Client: The target is a stress-response A/B barrel domain-containing protein from Erysipelotrichaceae.
Target sequence: MIRHVVMWKLKEGVKVESIFPAFKQYLEETAMQMPGVKIDQLSAYPLTTSNMDMILVSTFSDEKQLANYQNHPTHQQATALLKGNVETRSCMDYEINIR
Starting antibody Fv, HC and then LC: VH: QVQLQQPGADLVRPGVSVKLSCKASGYTITDFPMNWVKQRPGQGLEWIGMIKTDSGETRLSQKFKDKATLTVDKSSSTAYMQLSSPTSEDSAVYYCARIELGQIGFAYWGQGTLVTVSA VL: DIVLTQSPASLTVSLGQRATISCRASKSPPSDEISLMEWYQQKPGQPPKLLIYRTSKLDSGIPARFSGSGSRTDFTLTINPVEADDVATYYCQQFRGFKYTFGGGTKLEIK

Predicted starting complex, target first:
Amino acid sequence: MIRHVVMWKLKEGVKVESIFPAFKQYLEETAMQMPGVKIDQLSAYPLTTSNMDMILVSTFSDEKQLANYQNHPTHQQATALLKGNVETRSCMDYEINIR
Amino acid sequence: QVQLQQPGADLVRPGVSVKLSCKASGYTITDFPMNWVKQRPGQGLEWIGMIKTDSGETRLSQKFKDKATLTVDKSSSTAYMQLSSPTSEDSAVYYCARIELGQIGFAYWGQGTLVTVSA
Amino acid sequence: DIVLTQSPASLTVSLGQRATISCRASKSPPSDEISLMEWYQQKPGQPPKLLIYRTSKLDSGIPARFSGSGSRTDFTLTINPVEADDVATYYCQQFRGFKYTFGGGTKLEIK
């Protein structure tokens, strides 16, 4: 199993509420269209102690499904919402063993 | 080669639930969601719903929320749609359909099952 | 939920002419950079056949005389030139809000 964790910091002046609802829906729709994908957490509106604006925690059956997810046309609709609006993207992919 | 096999016809009495089958071959059924589509004679296409065949999670159109139940039997590679309390309005061709990898549209279709609800 | 409105409901053209079929979505997408619409051809007694995916891409084996275009709410299927084999009903389709929606269909006939 692969855990895929992504955090985004939006550019100054970009309102999270203008992007996040549609972004979340597209990511969830993508997960509905393919096997081996679970969105464990997708959250925005961070507390003031945060230096990032949005977080995705997801689980994939393998690296092939992660690649298929990222290349899905509905996923591309989600990333299109981010175009020109993201200052920083941080990502960590790692293996897990779920019982 | 991907194939979705459906029975050609099913004659149903009013009020007697019917369970339509869609047998998948040429791929592992849990690798793609299964969609169901209704078409009444001379009418357009209506999406009924979909089942995520690995988890069993379903999404139904509002019109079919209380009419259709979607299931999958992984061991027989068969998806099912049950119609509850059939009426003459349920007389139609019912298709199962599947997307291709990395697409949204239905690249593969069953031949359809003609359901006739007798008076 | 979205509604897809196709126009015209019926279209009669001469062989060799251009046929244009419109599909309008009832709601705008959140972004207009990527718009997705699927198109199907259905002949009597047959299941629908996918023609166009992702608005403008031809499915495998579909002749180049079929084309799709559009963005946001307004999408077009074009057949140019129309051939006798094109007599069918055409449907647009979108996936949005965890639901598929079909247009009402456009029947193409040849004079």
All structures and outcomes here are computed, not measured: they are what a structure prediction model leads us to expect, and real binding may differ.

Client: Counting sequentially along each chain, what happens with asparagine in place of LC Phe95 and asparagine in place of LC Tyr100, both in CDR-L3?

Consultant: Predicted affinity is much lower, so the parent sequence stays as it was. There, LC Phe95 packs against target Glu29 and Gln33, and LC Tyr100 hydrogen-bonds to target Gln33. The model cannot place the new design reliably, so its contacts cannot be compared. Asparagine is smaller and not aromatic, which may cost packing, but the pair does not show which replacement matters more.

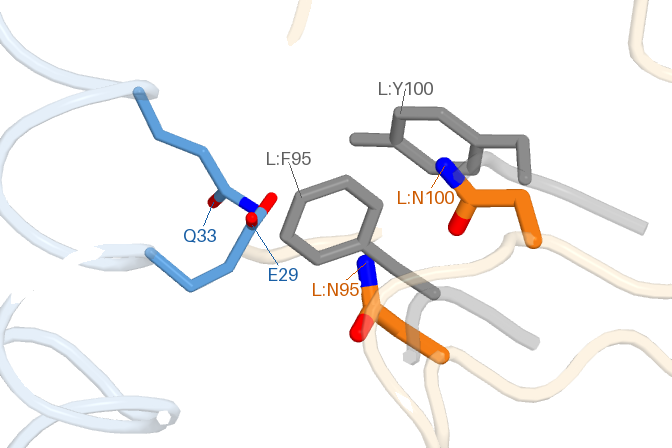
Close-up of asparagine in place of LC Phe95 and LC Tyr100, with the old side chains gray, the new ones orange and target Glu29 and Gln33 blue. These views use one predicted model apiece and draw its polar contacts as dashes; some don't hold up in repeat predictions, and the text doesn't count them.

Client: And isoleucine in place of LC Tyr100 alone?

Consultant: This design is expected to be a much weaker binder than the parent sequence, which is kept. The tyrosine's hydrogen bond to target Gln33 disappears, and the isoleucine makes no lasting contact with the target. A likely reason is that isoleucine's side chain is purely hydrocarbon and cannot hydrogen-bond to the polar glutamine.

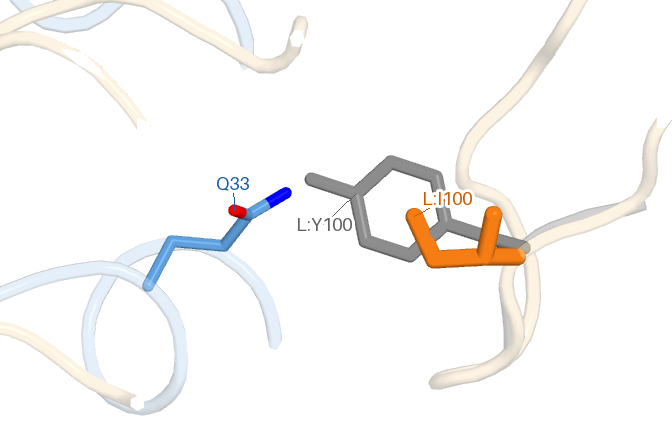
Close-up of isoleucine in place of LC Tyr100, with target Gln33.

Client: Next is serine in place of LC Phe98, also in CDR-L3.

Consultant: The replacement is predicted to weaken binding greatly, and it is not carried forward. LC Phe98 packs on target Glu28 and Glu29, while its backbone hydrogen-bonds to Glu29. Serine keeps the backbone bond but loses the packing. The inference is that the backbone bond is not enough without a large side chain here.

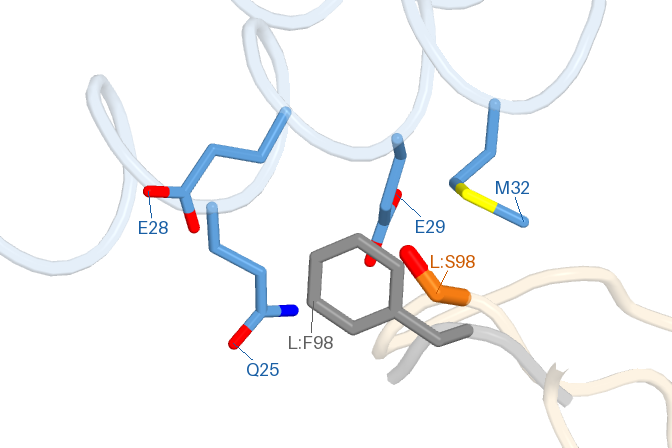
Close-up of serine in place of LC Phe98, with target Gln25, Glu28, Glu29 and Met32.

Client: On the heavy chain, consider leucine in place of HC Pro33 in CDR-H1, together with histidine in place of HC Leu101 in CDR-H3.

Consultant: Predicted affinity drops sharply, and the parent sequence stands. In it, HC Pro33 packs on target Gln33, and HC Leu101 only grazes target Asn68. The new design has no dependable predicted placement, so the contacts do not explain the result, and neither replacement can be singled out.

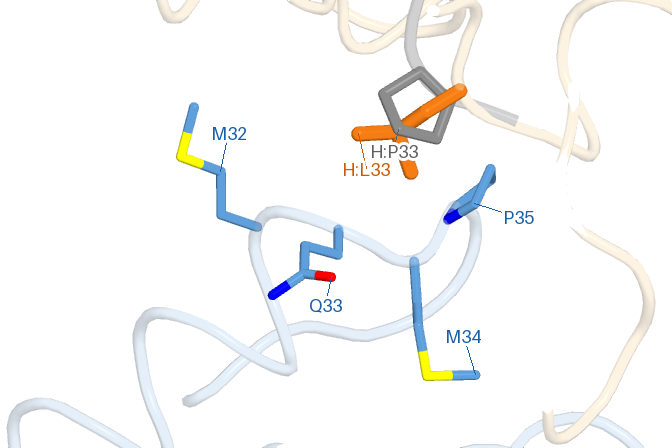
Close-up of leucine in place of HC Pro33, with target Met32, Gln33, Met34 and Pro35.

Client: What about valine in place of HC Pro33, on its own?

Consultant: Predicted affinity is higher, and this design becomes the parent sequence. HC Val33 packs on target Met34 as well as Gln33, a plausible benefit of a nonpolar side chain beside a methionine. Elsewhere, HC Asp31 gains a salt bridge with target Lys64. Two contacts with target Gln33 are lost: packing by HC Ile99 and the hydrogen bond from LC Tyr100.

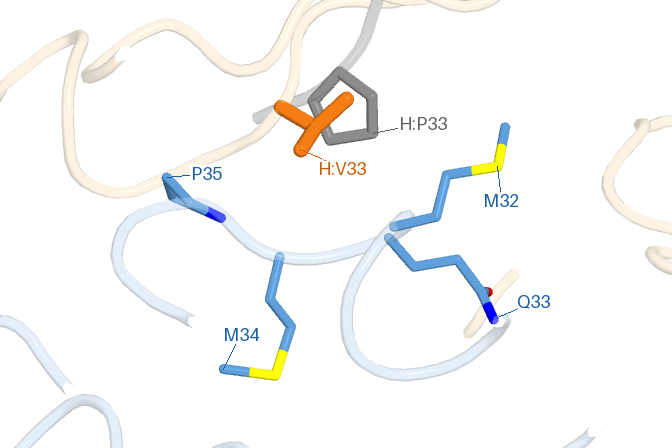
Close-up of valine in place of HC Pro33, with target Met32, Gln33, Met34 and Pro35.

Client: With HC Val33 in place, try proline in place of LC Ser31 in CDR-L1.

Consultant: The design is expected to be a weaker binder, so LC Ser31 remains. That serine lies only at the edge of target Ala80 and Leu81, and proline loses even this. Nearby, LC Ile34 no longer packs on target Gln76 and Gln77, though LC Glu33 gains a hydrogen bond to target Tyr26. Proline's rigidity may have shifted the loop.

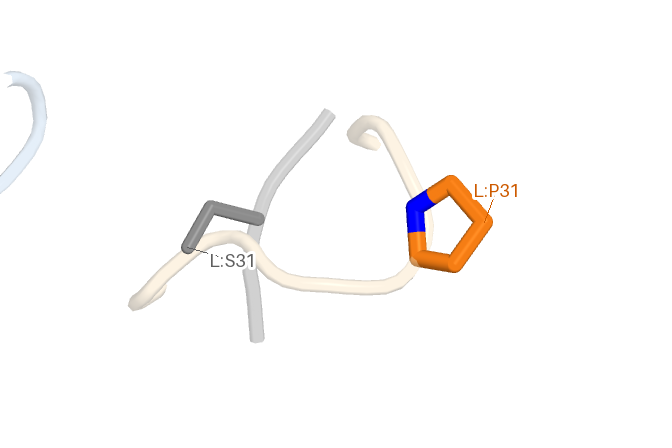
Close-up of proline in place of LC Ser31, with the old binder laid onto the new pose and no target residue close enough to be drawn.

Client: Now tyrosine in place of LC Phe98.

Consultant: Predicted affinity is about the same, and the parent sequence keeps its phenylalanine. Both side chains pack on target Gln25, Glu28, Glu29 and Met32, and both keep the backbone hydrogen bond to Glu29. Tyrosine adds a hydrogen bond to Glu28, with no clear predicted gain. The shared aromatic ring probably explains the similarity.

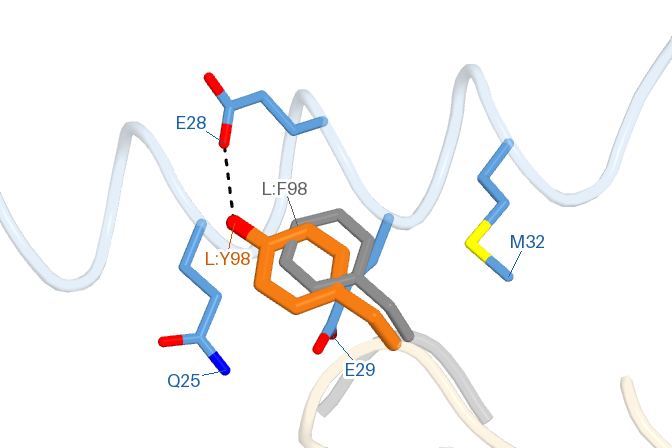
Close-up of tyrosine in place of LC Phe98, with target Gln25, Glu28, Glu29 and Met32.

Client: Here is a set of four: valine in place of HC Arg59 in CDR-H2, glutamine in place of HC Gly102 in CDR-H3, aspartate in place of LC Ser31, and serine in place of LC Phe98.

Consultant: Together they are predicted to weaken binding greatly, and none is kept. HC Val59 still packs on target Met32, as the arginine does. HC Gln102 and LC Asp31 make only slight contacts, while LC Tyr100 regains its hydrogen bond to target Gln33. LC Ser98 again keeps only the backbone bond to Glu29. Lost aromatic packing is a likely contributor, since serine alone there gave a similarly large predicted drop, but the other three cannot be judged separately.

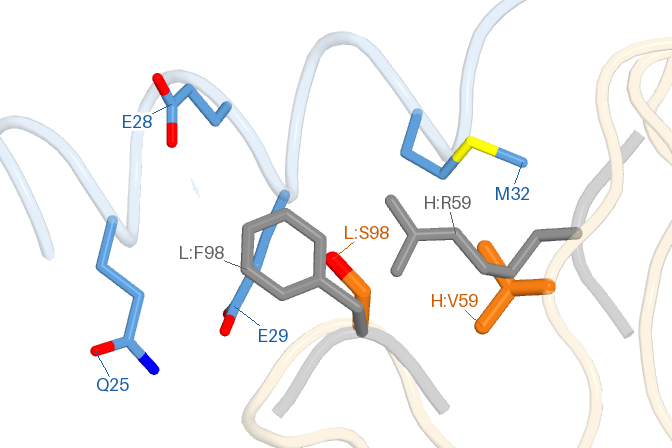
Close-up of serine in place of LC Phe98 and valine in place of HC Arg59, with target Gln25, Glu28, Glu29 and Met32.

Client: Then aspartate in place of HC Thr53, in CDR-H2, with alanine in place of LC Ser31.

Consultant: Predicted affinity decreases, and the parent sequence is unchanged. HC Thr53 sits loosely by target Pro35 and LC Ser31 by Ala80 and Leu81; both replacements lose these light contacts. The salt bridge from HC Asp31 to target Lys64 and the hydrogen bond from LC Arg54 to target Gln76 also go, while the backbone of HC Gln103 gains a hydrogen bond to target His72. Losing those polar contacts may matter, but the two replacements cannot be separated.

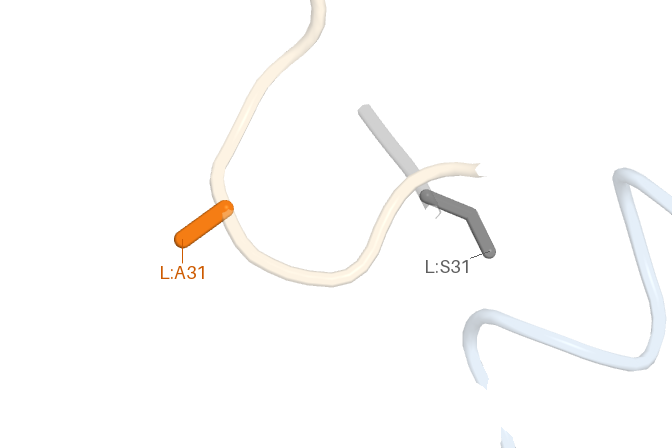
Close-up of alanine in place of LC Ser31, with the old binder laid onto the new pose and no target residue close enough to be drawn.

Client: Another four: asparagine in place of HC Gly102, and in CDR-L1 asparagine in place of LC Asp32, valine in place of LC Glu33 and glutamate in place of LC Ile34.

Consultant: The set is predicted to strengthen binding, and all four join the parent sequence. HC Asn102 now packs on target Asn71, where glycine only brushed Pro73. LC Asn32 comes near Ala80. LC Val33 packs on Tyr26, Gln77 and Leu81, whereas the glutamate packed on Ala80. LC Glu34 gives up isoleucine's packing on Gln76 and Gln77 but forms a backbone hydrogen bond to Gln77. The salt bridge from HC Asp31 is lost. A nonpolar valine seems to suit Tyr26 and Leu81, though the credit belongs to the group.

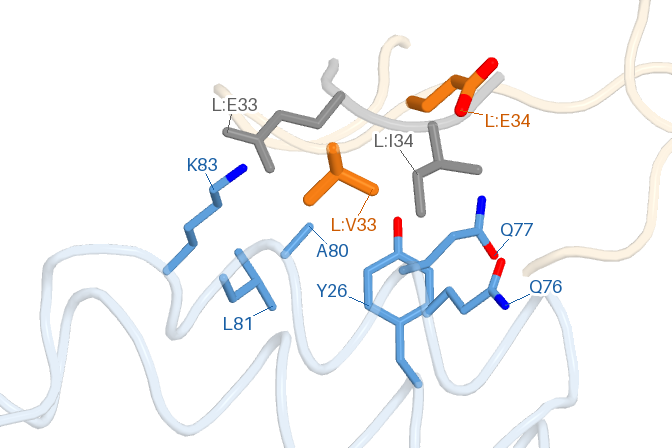
Close-up of valine in place of LC Glu33 and glutamate in place of LC Ile34, with target Tyr26, Gln76, Gln77, Ala80, Leu81 and Lys83.

Client: From there, glutamine in place of HC Asp54 in CDR-H2, plus threonine in place of LC Phe95.

Consultant: This design is expected to be a far weaker binder, and both original residues stay. HC Asp54 packs on target Pro35 and hydrogen-bonds to the backbone of Gly36; glutamine keeps only the packing. LC Phe95 packs on Glu29, Met32 and Gln33, while threonine just reaches Gln33. The smaller side chain probably gives up packing, but the pair leaves each share of the loss open.

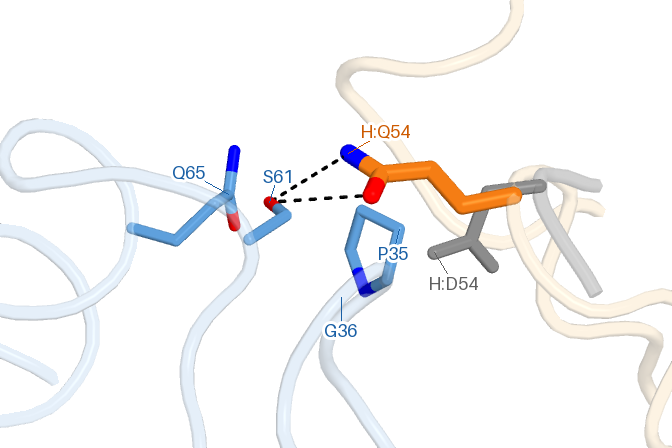
Close-up of glutamine in place of HC Asp54, with target Pro35, Gly36, Ser61 and Gln65.

Client: How about arginine in place of HC Met50 and phenylalanine in place of HC Asp54, both in CDR-H2, with serine in place of LC Pro29 in CDR-L1 and leucine in place of LC Tyr100?

Consultant: Predicted affinity falls steeply, and the parent sequence holds. HC Arg50 still packs on target Met32 and adds a hydrogen bond to its backbone. HC Phe54 packs on Pro35 and Ser61 but loses the bond to Gly36, as expected of a side chain without polar groups. LC Ser29 stays at the fringe, and LC Leu100 loses its slight contact with Gln33. The individual effects remain unresolved.

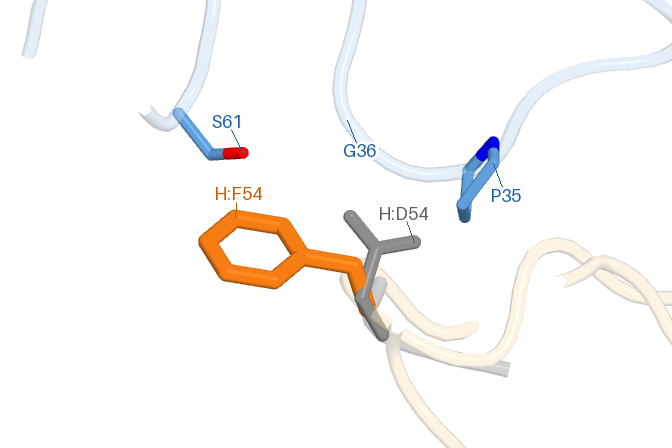
Close-up of phenylalanine in place of HC Asp54, with target Pro35, Gly36 and Ser61.

Client: In CDR-H3, take proline in place of HC Ile99 and leucine in place of HC Ile104.

Consultant: Predicted affinity increases, and both replacements enter the parent sequence. HC Leu104 packs on target Gln33, His72, Pro73 and Thr74, where isoleucine packed on Pro73 alone. HC Pro99 touches Gln33 only lightly, much as isoleucine did. The hydrogen bond from LC Tyr100 to Gln33 also returns. Broader nonpolar packing by leucine is a reasonable explanation, but proline's part is not isolated.

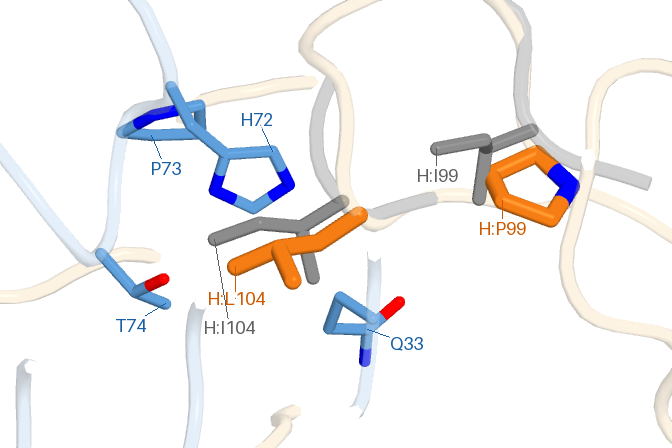
Close-up of leucine in place of HC Ile104 and proline in place of HC Ile99, with target Gln33, His72, Pro73 and Thr74.

Client: Next, glutamine in place of HC Leu101.

Consultant: No real change in predicted affinity; the parent sequence keeps leucine. Either side chain packs on target Asn68, and with glutamine the neighboring HC Asn102 gains a hydrogen bond to the backbone of Asn68. This spot appears to accept both polar and nonpolar side chains.

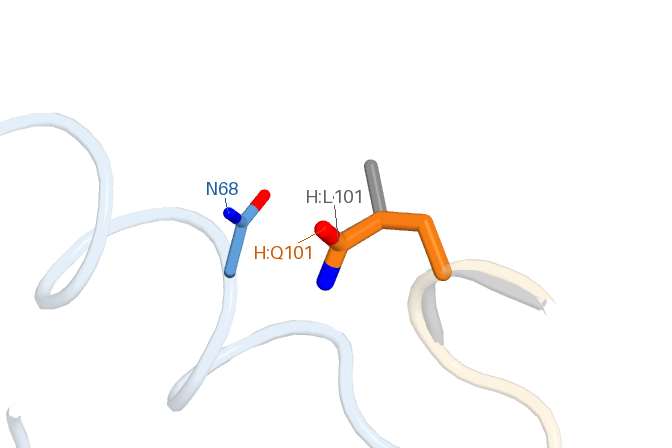
Close-up of glutamine in place of HC Leu101, with target Asn68.

Client: Consider tyrosine in place of HC Asp54, glycine in place of HC Arg59, tyrosine in place of HC Asn102 and tyrosine in place of LC Phe98.

Consultant: Combined, they are predicted to weaken binding, and none is adopted. HC Tyr54 packs on target Pro35, Gly36 and Ser61 but loses aspartate's hydrogen bond to Gly36. HC Gly59 hardly meets Met32, plausibly because it has no side chain to pack. HC Tyr102 hydrogen-bonds to Asn68 but leaves His72, and HC Leu104 loses Pro73. LC Tyr98 keeps its aromatic packing and was neutral when tried alone. Which of the others costs most is unclear.

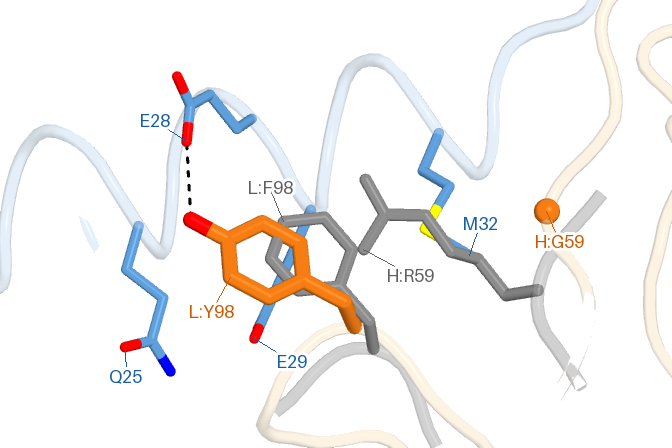
Close-up of tyrosine in place of LC Phe98 and glycine in place of HC Arg59, with target Gln25, Glu28, Glu29 and Met32.

Client: And serine in place of HC Asn102?

Consultant: The design is predicted to bind about as well as the parent sequence, which retains asparagine. Asparagine packs on target Asn68, Asn71 and His72; serine trades that for a hydrogen bond to the backbone of Asn68. A small polar side chain may offset the lost packing in this way.

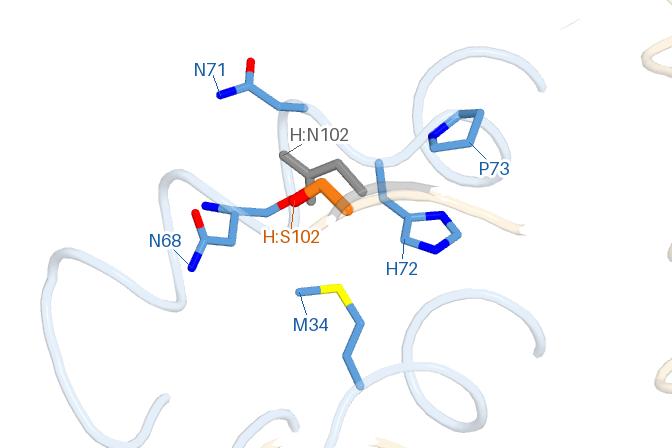
Close-up of serine in place of HC Asn102, with target Met34, Asn68, Asn71, His72 and Pro73.

Client: Now lysine in place of HC Leu101, with glutamine in place of LC Arg96 in CDR-L3.

Consultant: Predicted affinity is essentially unchanged, and neither replacement is carried forward. HC Lys101 only skims target Lys64 and Asn68, losing leucine's packing, and LC residue 96 stays marginal to Glu29 either way. LC Pro30 also stops packing on Tyr26. The contacts do not show why these losses cost so little.

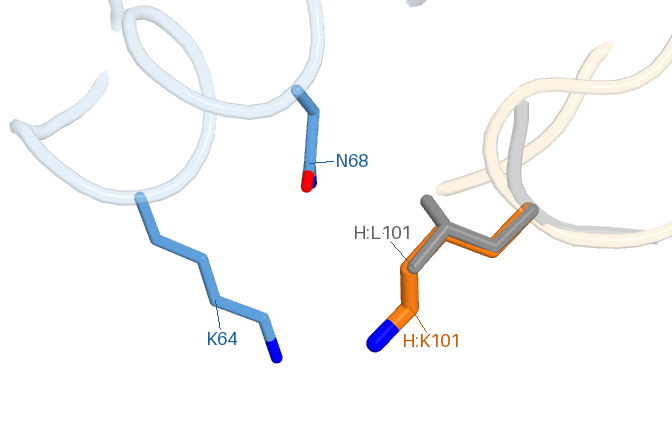
Close-up of lysine in place of HC Leu101, with target Lys64 and Asn68.

Client: What does glutamate in place of HC Gln103, in CDR-H3, do?

Consultant: It leaves predicted affinity roughly level, so the parent sequence keeps glutamine. Both side chains lie lightly against target His72 and Pro73. With so little contact, the added negative charge probably has little to act on.

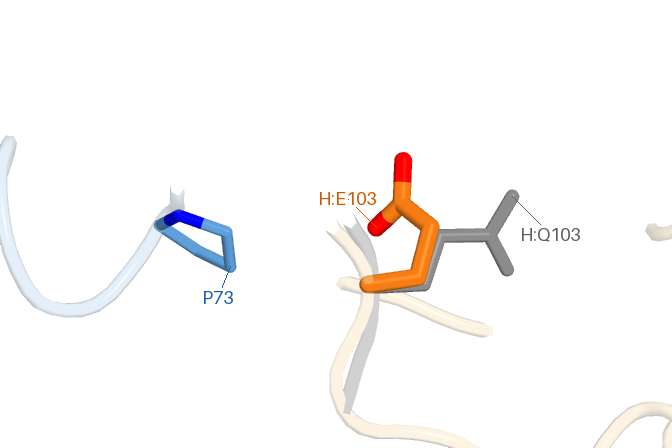
Close-up of glutamate in place of HC Gln103, with target Pro73.

Client: Which design is the overall best?

Consultant: The current parent sequence, whose predicted affinity is much higher than that of the starting design. It carries HC Val33, Pro99, Asn102 and Leu104, and LC Asn32, Val33 and Glu34.
Best design, HC and then LC: VH: QVQLQQPGADLVRPGVSVKLSCKASGYTITDFVMNWVKQRPGQGLEWIGMIKTDSGETRLSQKFKDKATLTVDKSSSTAYMQLSSPTSEDSAVYYCARPELNQLGFAYWGQGTLVTVSA VL: DIVLTQSPASLTVSLGQRATISCRASKSPPSNVESLMEWYQQKPGQPPKLLIYRTSKLDSGIPARFSGSGSRTDFTLTINPVEADDVATYYCQQFRGFKYTFGGGTKLEIK

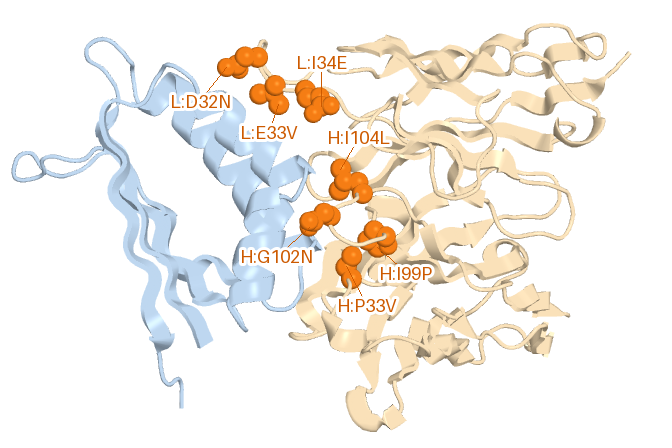
The whole complex, with the target pale blue, the binder pale orange and the side chains that differ from the start shown as orange spheres.

Client: So what does this target want from a binder?

Consultant: The predictions favor an aromatic side chain at LC 98, against target Glu28, Glu29 and Met32: phenylalanine and tyrosine are equivalent, and serine is costly. They favor tyrosine at LC 100, facing Gln33, since isoleucine alone is costly. Phenylalanine at LC 95 also looks valuable, although asparagine and threonine were tried only alongside other replacements.

On the heavy chain, they favor valine over proline at position 33, beside Gln33 and Met34. Leucine at 104 looks good for reaching His72, Pro73 and Thr74, though it arrived with Pro99. Aspartate at 54 is worth keeping for its bond to the Gly36 backbone; glutamine, phenylalanine and tyrosine all lose that bond, but each came in a mixed set. Positions 101, 102 and 103 tolerate several polar side chains, so they offer less leverage.

In CDR-L1, valine at 33 and glutamate at 34 suit the surface around Tyr26, Gln77 and Leu81, as part of a group of four. Serine at 31 is best left alone: proline there lowers predicted affinity, and alanine and aspartate appear only in weaker combinations.

Above all, the predictions advise against trading the CDR-L3 aromatics for small or purely aliphatic side chains, and against assuming that one new hydrogen bond makes up for lost packing.